Tuning a minibinder against a Chloropicon histidine kinase

The binder covers a mostly helical surface on a signal transduction histidine kinase from Chloropicon, whose sequence here may be just one domain. This surface combines an acidic stretch, a hydrophobic patch and a run of small residues. The binder is a 78-residue minibinder that meets it mainly through its second and third helices.

Target sequence: MDDEEFVKQLLEEFDKEFWEAMEKIRVGLKTGELEETKIAAHSIKGSAAVFGATDLSEAAKVLEHALKNGETECQDDLTKMADKIESCFKSVDRESLASVMM

Starting binder: QVFSFLNDEDDEIFRKMAKIKFRTFKRYAKKGDSSEAIKIAIDILSILEDFADPKTLREILKSSKNIEELVENLEKLV

Computed backbone of the complex, before any changes:
Amino acid sequence: MDDEEFVKQLLEEFDKEFWEAMEKIRVGLKTGELEETKIAAHSIKGSAAVFGATDLSEAAKVLEHALKNGETECQDDLTKMADKIESCFKSVDRESLASVMM
Amino acid sequence: QVFSFLNDEDDEIFRKMAKIKFRTFKRYAKKGDSSEAIKIAIDILSILEDFADPKTLREILKSSKNIEELVENLEKLV
Repeated sequence: MDDEEFVKQLLEEFDKEFWEAMEKIRVGLKTGELEETKIAAHSIKGSAAVFGATDLSEAAKVLEHALKNGETECQDDLTKMADKIESCFKSVDRESLASVMM
Repeated sequence: QVFSFLNDEDDEIFRKMAKIKFRTFKRYAKKGDSSEAIKIAIDILSILEDFADPKTLREILKSSKNIEELVENLEKLV
């Protein structure tokens, strides 16, 4: 496997992990499973930081911190934080990430 | 300086967690299950991100050209 193929494989697994975690966030917010939601947000925060998706990592950190601090009274606020995470992911320039990883 | 005392004790706990996941990572890499191995490697890096500069962790990923090198490079951190 050459360097370019390995970087592509890393980014493919990052994408898959993101959507798995994002689904856990969406489901957990609907069902009230906030511990699982917090763990999923933490996973996005850490992996996004390592791959250089800084805005995504910060968005995930905001949700994680709200859940850690028990700031869960307003469902609309939590949903907006989840929407921001997904929006940040969709705004990630994949060519930029691939370049940084090469 | 609460962080300097917590860093020593927390560092030990997180190193143990990373070592356990690293053994699982090596098992999947040996089987040739590269998708699962990479998934676990990303998981390990997420744990280490709390205690290391993400740019440093990123350079370790960049210096790895395949699963075998990723095993070698992550082993140095755990």

All structures and effects on binding are computed judgments of the interface, not measurements. Each trial mutates the template, meaning the best binder so far, and is compared with it.

Trial 1 makes S35L/L57F/I67K. Binder Ser35 hydrogen-bonds to the target's Glu13, while Leu57 and Ile67 rest on the target's Val50 and Phe6. For this variant, the interface is predicted to bind far worse. No reliable complex emerges. Removing a hydrogen-bonding group, enlarging a packed residue and putting charge beside an aromatic ring could each contribute. The starting binder remains the template.

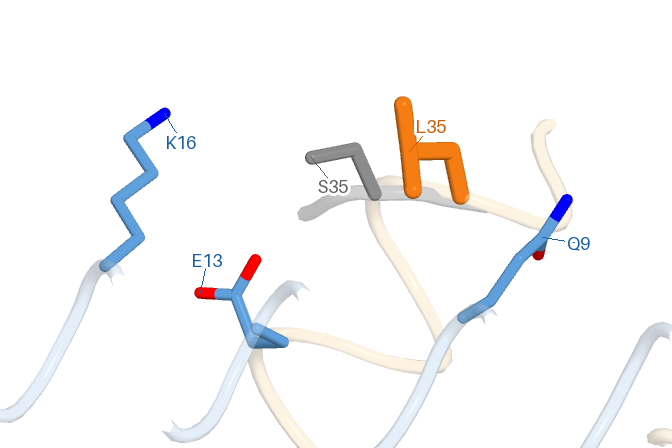
S35L near the target's Gln9, Glu13 and Lys16, with the old side chain gray, the new one orange and target residues blue. The close-ups each come from a single predicted structure, whose polar contacts are dashed; a bond that most other predictions lack is treated as absent in the text.

Trial 2 makes D43R/S46A/F51Y. Binder Ser46 lies against the target's Gly46, while Asp43 and Phe51 have no lasting target contact. Here the mutations raise predicted binding. Arg43 forms salt bridges with the target's Glu17 and Glu20, Ala46 nestles against its Ser43, Gly46 and Ser47, and Tyr51 stays uninvolved. Complementary charge and a snug methyl group are plausible reasons, though neither is tested alone. All three mutations enter the template.

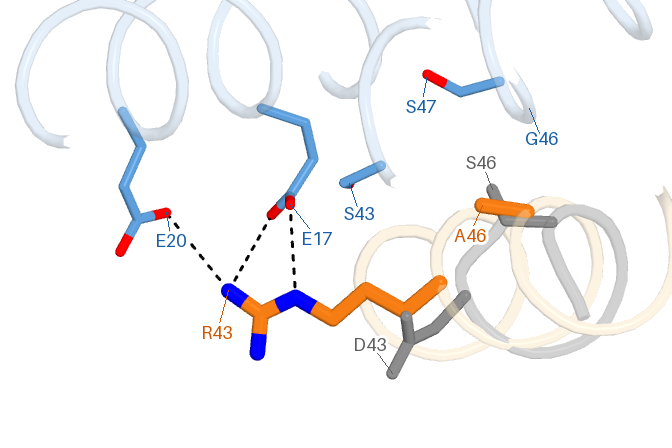
S46A and D43R with the target's Glu17, Glu20, Ser43, Gly46 and Ser47.

Trial 3 makes E49A/K62R. Binder Glu49 pairs with the target's Lys45 and touches its Gly46 and Ala49. Binder Lys62 lies along the target's Val100 and Met101, hydrogen-bonding to the Val100 backbone. If these mutations are made, binding is likely to be better. Arg62 adds a hydrogen bond to the target's Met102 backbone. Binder Ala49 keeps only the Gly46 contact, while Asp50 now touches the target's His42. The added contacts may outweigh the lost salt bridge, and both mutations are kept.

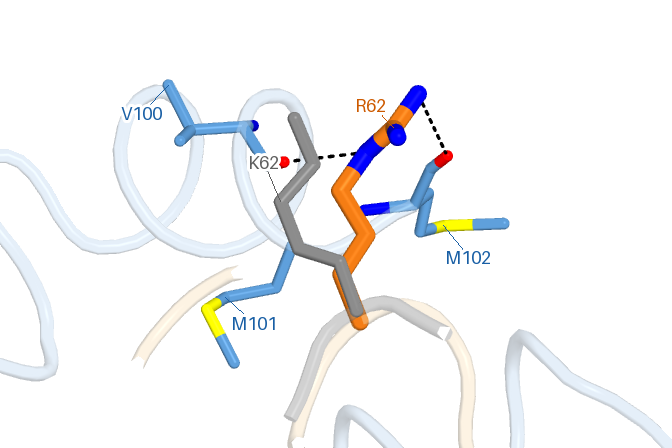
K62R beside the target's Val100, Met101 and Met102.

Trial 4 makes K39A/D50F/R58K. Binder Lys39 forms a salt bridge with the target's Glu20, Asp50 engages its His42 and Lys45, and Arg58 hydrogen-bonds to the backbone of its Ala49 and Val50. This variant's interface is expected to bind far worse. Its placement on the target is uncertain, perhaps because several polar anchors change at once. The template stands.

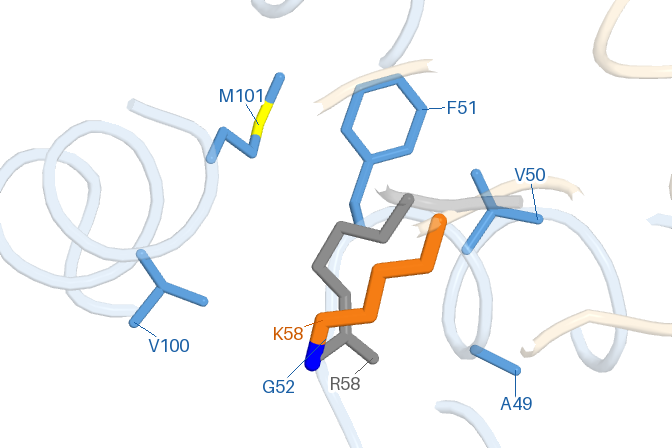
R58K with the target's Ala49, Val50, Gly52 and Met101.

Trial 5 makes I42V/E68K. Binder Ile42 sits against the target's Glu13, Phe14 and Phe51, whereas Glu68 makes no regular contact. Here the pair lowers predicted binding. Val42 no longer reaches Phe14, the binder's Ser35 loses its hydrogen bond, and Lys68 finds no partner. Valine is one carbon shorter than isoleucine and probably underfills the site. Neither mutation is retained.

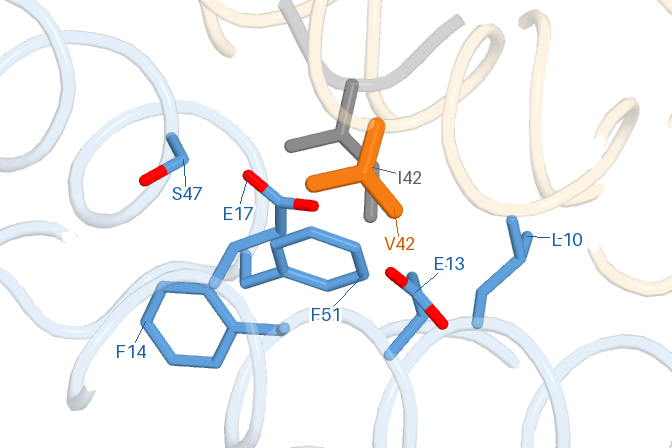
I42V among the target's Glu13, Phe14 and Phe51.

Trial 6 makes L45I/A46W/R58S. Binder Leu45 rests on the target's Val50, Ala46 fits against its small residues around Gly46, and Arg58 grips the backbone of its Ala49 and Val50. With these mutations, binding is likely to be much poorer. Trp46 reaches new target residues, including Phe14, Phe18 and Ala21, but the binder shifts and its Lys39 loses the salt bridge. Ile45 only grazes the target, and Ser58 loses the Ala49 bond. The bulky ring may gain its contacts by displacing the helix, and the variant is dropped.

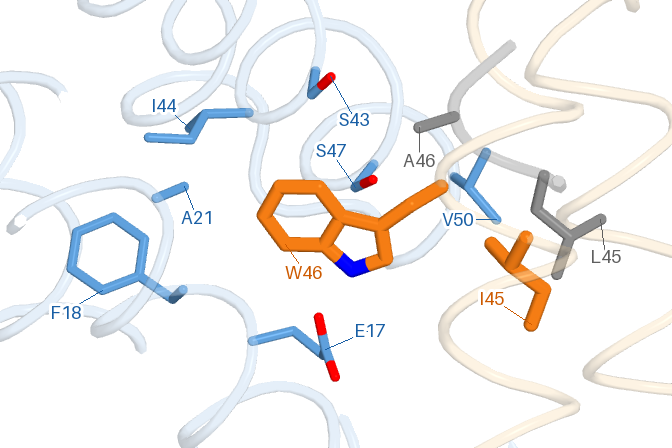
A46W and L45I with the target's Phe18, Ala21, Ser43, Ser47 and Val50.

Trial 7 makes A46V/R58K, altering the binder alanine that faces the target's Ser43, Gly46 and Ser47 and the arginine that bonds to its backbone. For this variant, the modelled interface binds worse. Val46 loses touch with Ser43, and Lys58 lies on the target's Val50 and Gly52 without either backbone hydrogen bond. A branched side chain may crowd position 46, and lysine lacks arginine's broad hydrogen-bonding tip. The template is unchanged.

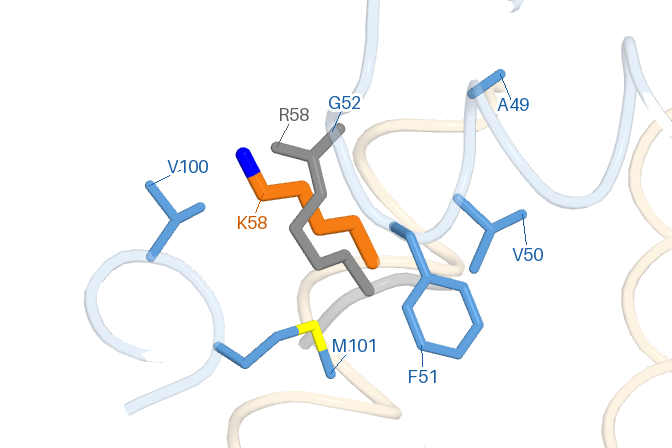
R58K against the target's Ala49, Val50 and Gly52.

Trial 8 makes I42H/K65R. Binder Ile42 contacts the target's Glu13, Phe14 and Phe51, and the loop residue Lys65 touches its Asp3. Here the changes sharply lower predicted binding. The binder's new His42 keeps those neighbors and bonds to the target's Leu10 backbone, and Arg65 still touches Asp3. However, binder Ser35 and Lys39 lose their bonds to the target's glutamates. A polar ring may sit badly in this partly hydrophobic site, and both mutations are discarded.

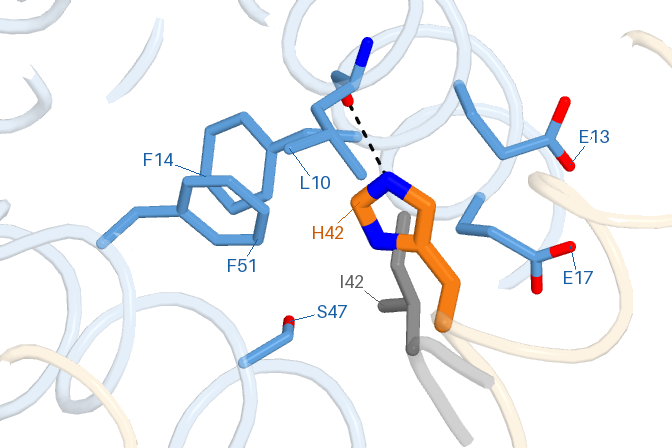
I42H near the target's Leu10, Glu13, Phe14 and Phe51.

Trial 9 makes S34D/R43D/L45M. Binder Ser34 starts out hydrogen-bonded to the target's Gln9, Arg43 pairs with its Glu17 and Glu20, and Leu45 meets its Val50. If this set is introduced, binding is likely to be poorer. Asp34 has no steady partner, Met45 stays on Val50, and Asp43 puts negative charge near Glu17. Trading attraction for repulsion is the most evident explanation. The template stays.

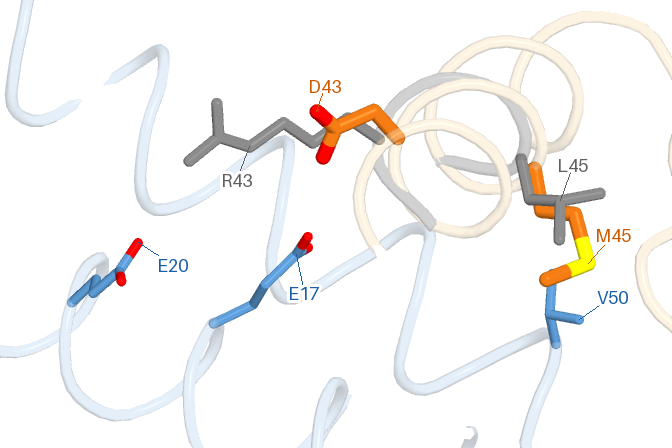
R43D and L45M with the target's Glu17, Glu20 and Val50.

Trial 10 makes A46D/R62I/L70I. Binder Ala46 faces the target's Gly46, Arg62 bonds to the backbone at its C-terminal end, and Leu70 leans on its Phe6. The variant's interface is predicted to bind far worse. No dependable binding arrangement is found. A carboxylate pressed against the target's helix would be costly to strip of water, although the other mutations may share the blame. None is carried forward.

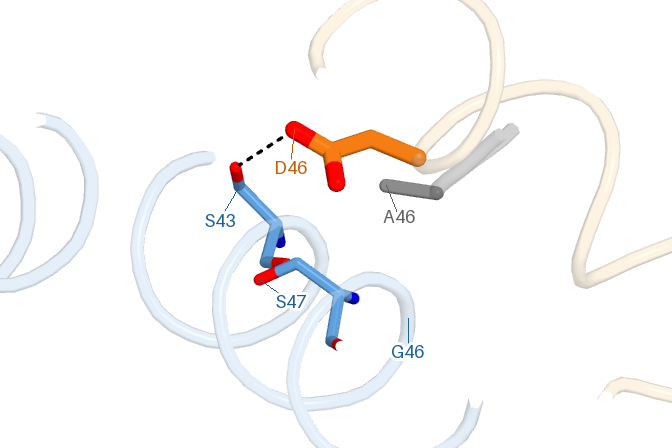
A46D facing the target's Ser43, Gly46 and Ser47.

Trial 11 makes R62Q/K65T. Binder Arg62 hydrogen-bonds to the backbone of the target's Val100 and Met102, and Lys65 touches its Asp3. Here predicted binding holds about steady. Gln62 keeps the Val100 bond and lies on the target's Met101, while Thr65 still reaches Asp3. Neither positive charge seems essential, nor does the Met102 bond. With no clear gain, the template is kept.

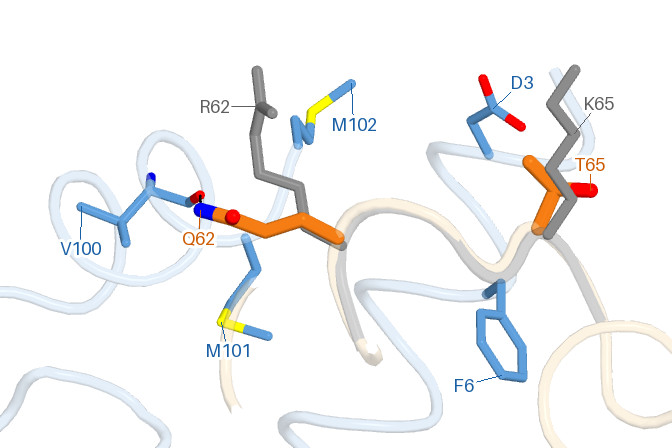
R62Q and K65T with the target's Asp3, Val100, Met101 and Met102.

Trial 12 makes K39E/R43Y/L45F. Binder Lys39 and Arg43 form salt bridges with the target's acidic stretch, and Leu45 contacts its Val50. If these changes are made, binding is likely to be far poorer. Glu39 sits near the like-charged Glu13 and Glu17 of the target, Tyr43 makes no lasting contact, and Phe45 remains on Val50. As in trial 9, lost charge complementarity is the probable cause. The variant is set aside.

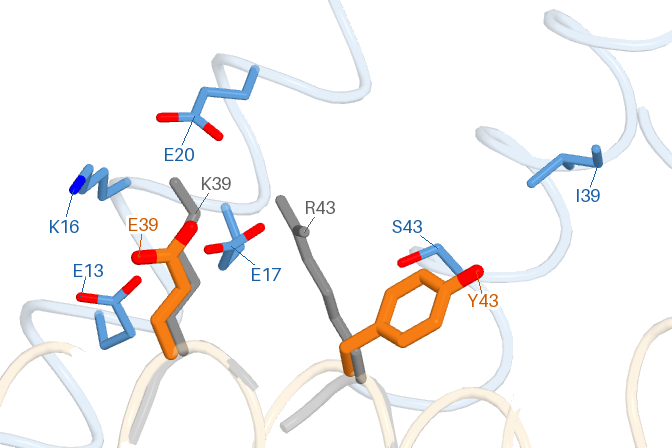
K39E and R43Y opposite the target's Glu13, Glu17 and Glu20.

Trial 13 makes S35H/L57T/N66R. Binder Ser35 bonds to the target's Glu13, Leu57 covers its Val50, and Asn66 brushes its Phe6. For this variant, the computed interface binds much worse. His35 only skims the target's Met1 and Gln9, Thr57 hardly reaches Val50, and Arg66 has no stable contact. Binder Lys39 also loses its salt bridge. Giving up both a hydrogen bond and hydrophobic cover probably loosens the fit, and the template stands.

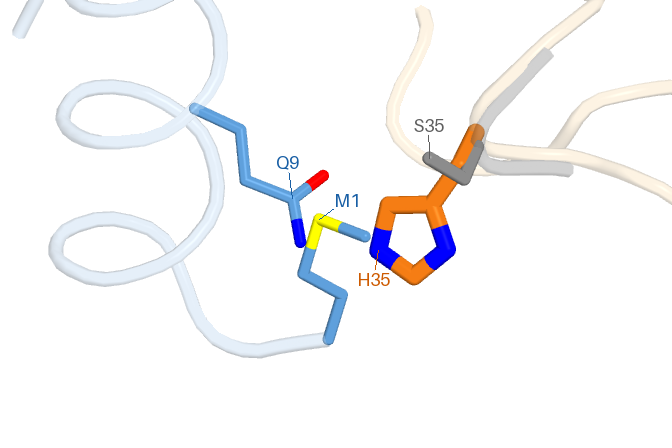
S35H near the target's Met1 and Gln9, with the old binder laid onto the new pose.

Trial 14 makes F25A/L45M/S63Q. Binder Leu45 rests on the target's Val50, while Phe25 in the first helix and Ser63 in the third have no steady target contact. Here the mutations raise predicted binding. Met45 stays on Val50 and binder Leu61 now joins it, while Ala25 and Gln63 remain uninvolved. Subtle repacking is possible, but the contacts do not clearly explain the gain, and L45M also appeared in the poorer trial 9 variant. All three mutations join the template.

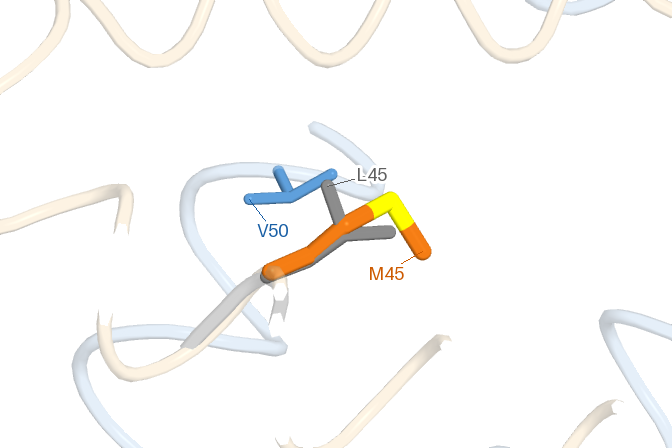
L45M beside the target's Val50.

Trial 15 makes L61A/R62F. Binder Leu61 fills the space by the target's Leu10, Val50 and Phe51, and Arg62 bonds to its C-terminal backbone. With this pair, binding is likely to be comparable. Ala61 scarcely touches the target, but Phe62 reaches its Val7, Leu10, Phe51 and Met101. The ring appears to take over much of the leucine's hydrophobic role. The template is not replaced.

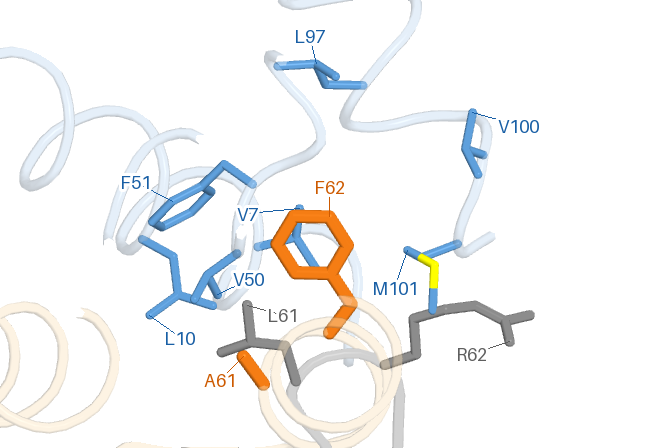
R62F and L61A with the target's Val7, Leu10, Phe51 and Met101.

Trial 16 makes I38W/K39Q/R62Y. Binder Ile38 lies on the target's Phe6, Gln9, Leu10 and Glu13, Lys39 pairs with its Glu20, and Arg62 bonds to its Val100 and Met102. This variant's interface is predicted to bind far worse. Trp38 keeps the same neighbors, Gln39 offers Glu20 only a neutral hydrogen bond, and Tyr62 loses the backbone bonds. Binder Ile42, Leu61 and Leu70 each lose a hydrophobic contact, suggesting that the added bulk disturbs nearby packing. The mutations are dropped.

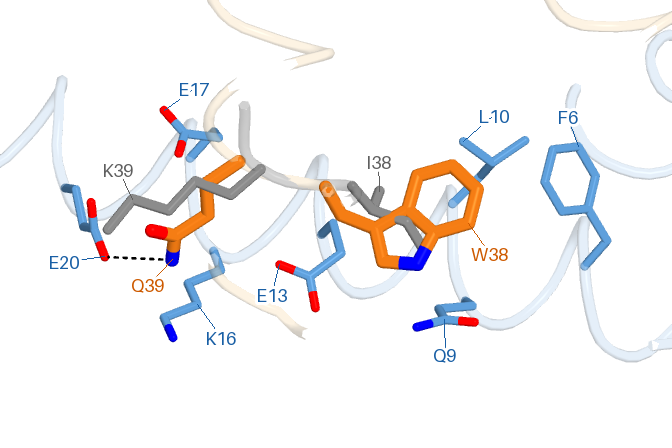
I38W and K39Q with the target's Phe6, Leu10, Glu13 and Glu20.

Trial 17 makes I42K/D50N. Binder Ile42 meets the target's Glu13, Phe14 and Phe51, while Asp50 hydrogen-bonds to its His42 and pairs with its Lys45. Here the mutations greatly lower predicted binding. No convincing complex forms. Placing charge against aromatic rings and removing the charge needed for a salt bridge are both plausible causes. The template stays.

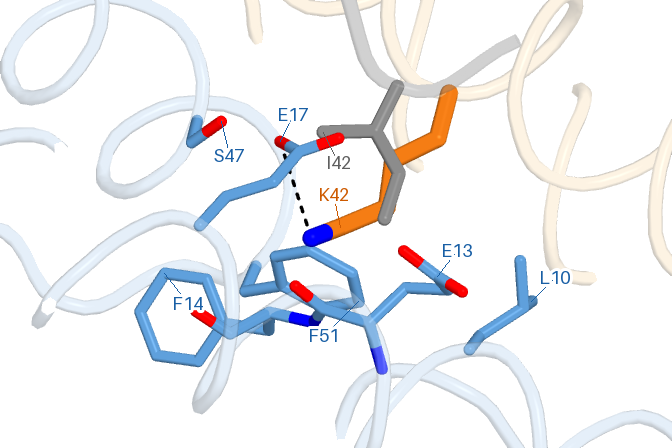
I42K among the target's Glu13, Phe14 and Phe51.

Trial 18 makes K39R/I42Y/R58H. Binder Lys39 pairs with the target's Glu20, Ile42 sits on its Phe14 and Phe51, and Arg58 bonds to the backbone of its Ala49 and Val50. If these mutations are made, binding is likely to be much poorer. Arg39 gains salt bridges to the target's Glu13 and Glu17, and Tyr42 hydrogen-bonds to its Ser47. Yet His58 loses the Ala49 bond, and binder Ser35, Met45 and Ala46 each lose a contact. The larger residue at 42 may wedge the helices apart, and the variant is rejected.

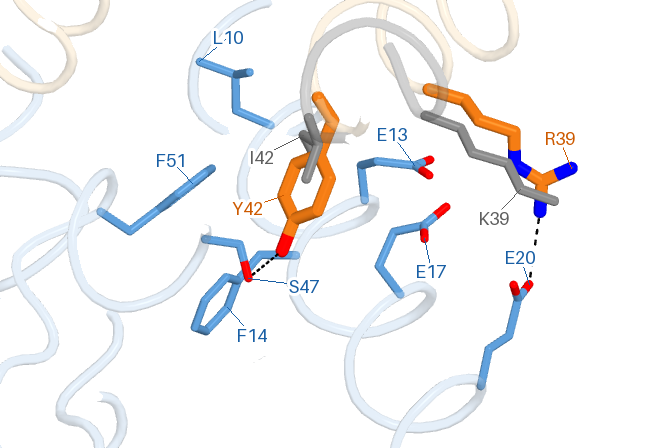
I42Y and K39R with the target's Glu13, Phe14, Glu17, Glu20 and Ser47.

The best design is the template from trial 14, carrying F25A/D43R/L45M/S46A/E49A/F51Y/K62R/S63Q. It has a confidently modelled interface and is predicted to bind far better than the starting binder.

Final binder: QVFSFLNDEDDEIFRKMAKIKFRTAKRYAKKGDSSEAIKIAIRIMAILADYADPKTLREILRQSKNIEELVENLEKLV

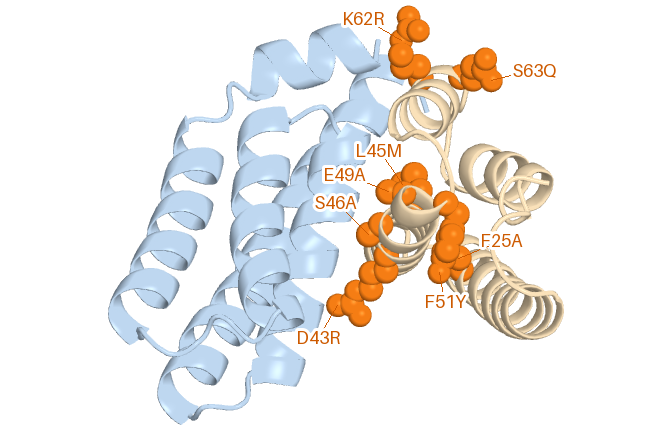
The final complex, with the target pale blue, the binder pale orange and side chains that differ from the start as orange spheres.

Although no mutation is tested alone, the predictions favor a consistent pattern. The target's acidic stretch suits positive side chains at binder positions 39 and 43, with a small hydrogen-bonding serine at 35. Its hydrophobic patch suits isoleucine at 38 and 42, methionine or leucine at 45, and leucine at 57, 61 and 70, although phenylalanine at 62 appears able to cover for a smaller residue at 61. Alanine is favored at 46 and 49, opposite the target's Gly46. Binder Asp50 complements the target's His42 and Lys45, and Arg58 holds the backbone of its Ala49 and Val50, while positions 62 and 65 allow some variety.

The predictions argue against acidic residues facing the target's glutamates, anything bulkier than alanine at binder position 46, replacing Ile42 or Arg58, and large side chains that add contacts of their own while costing their neighbors theirs.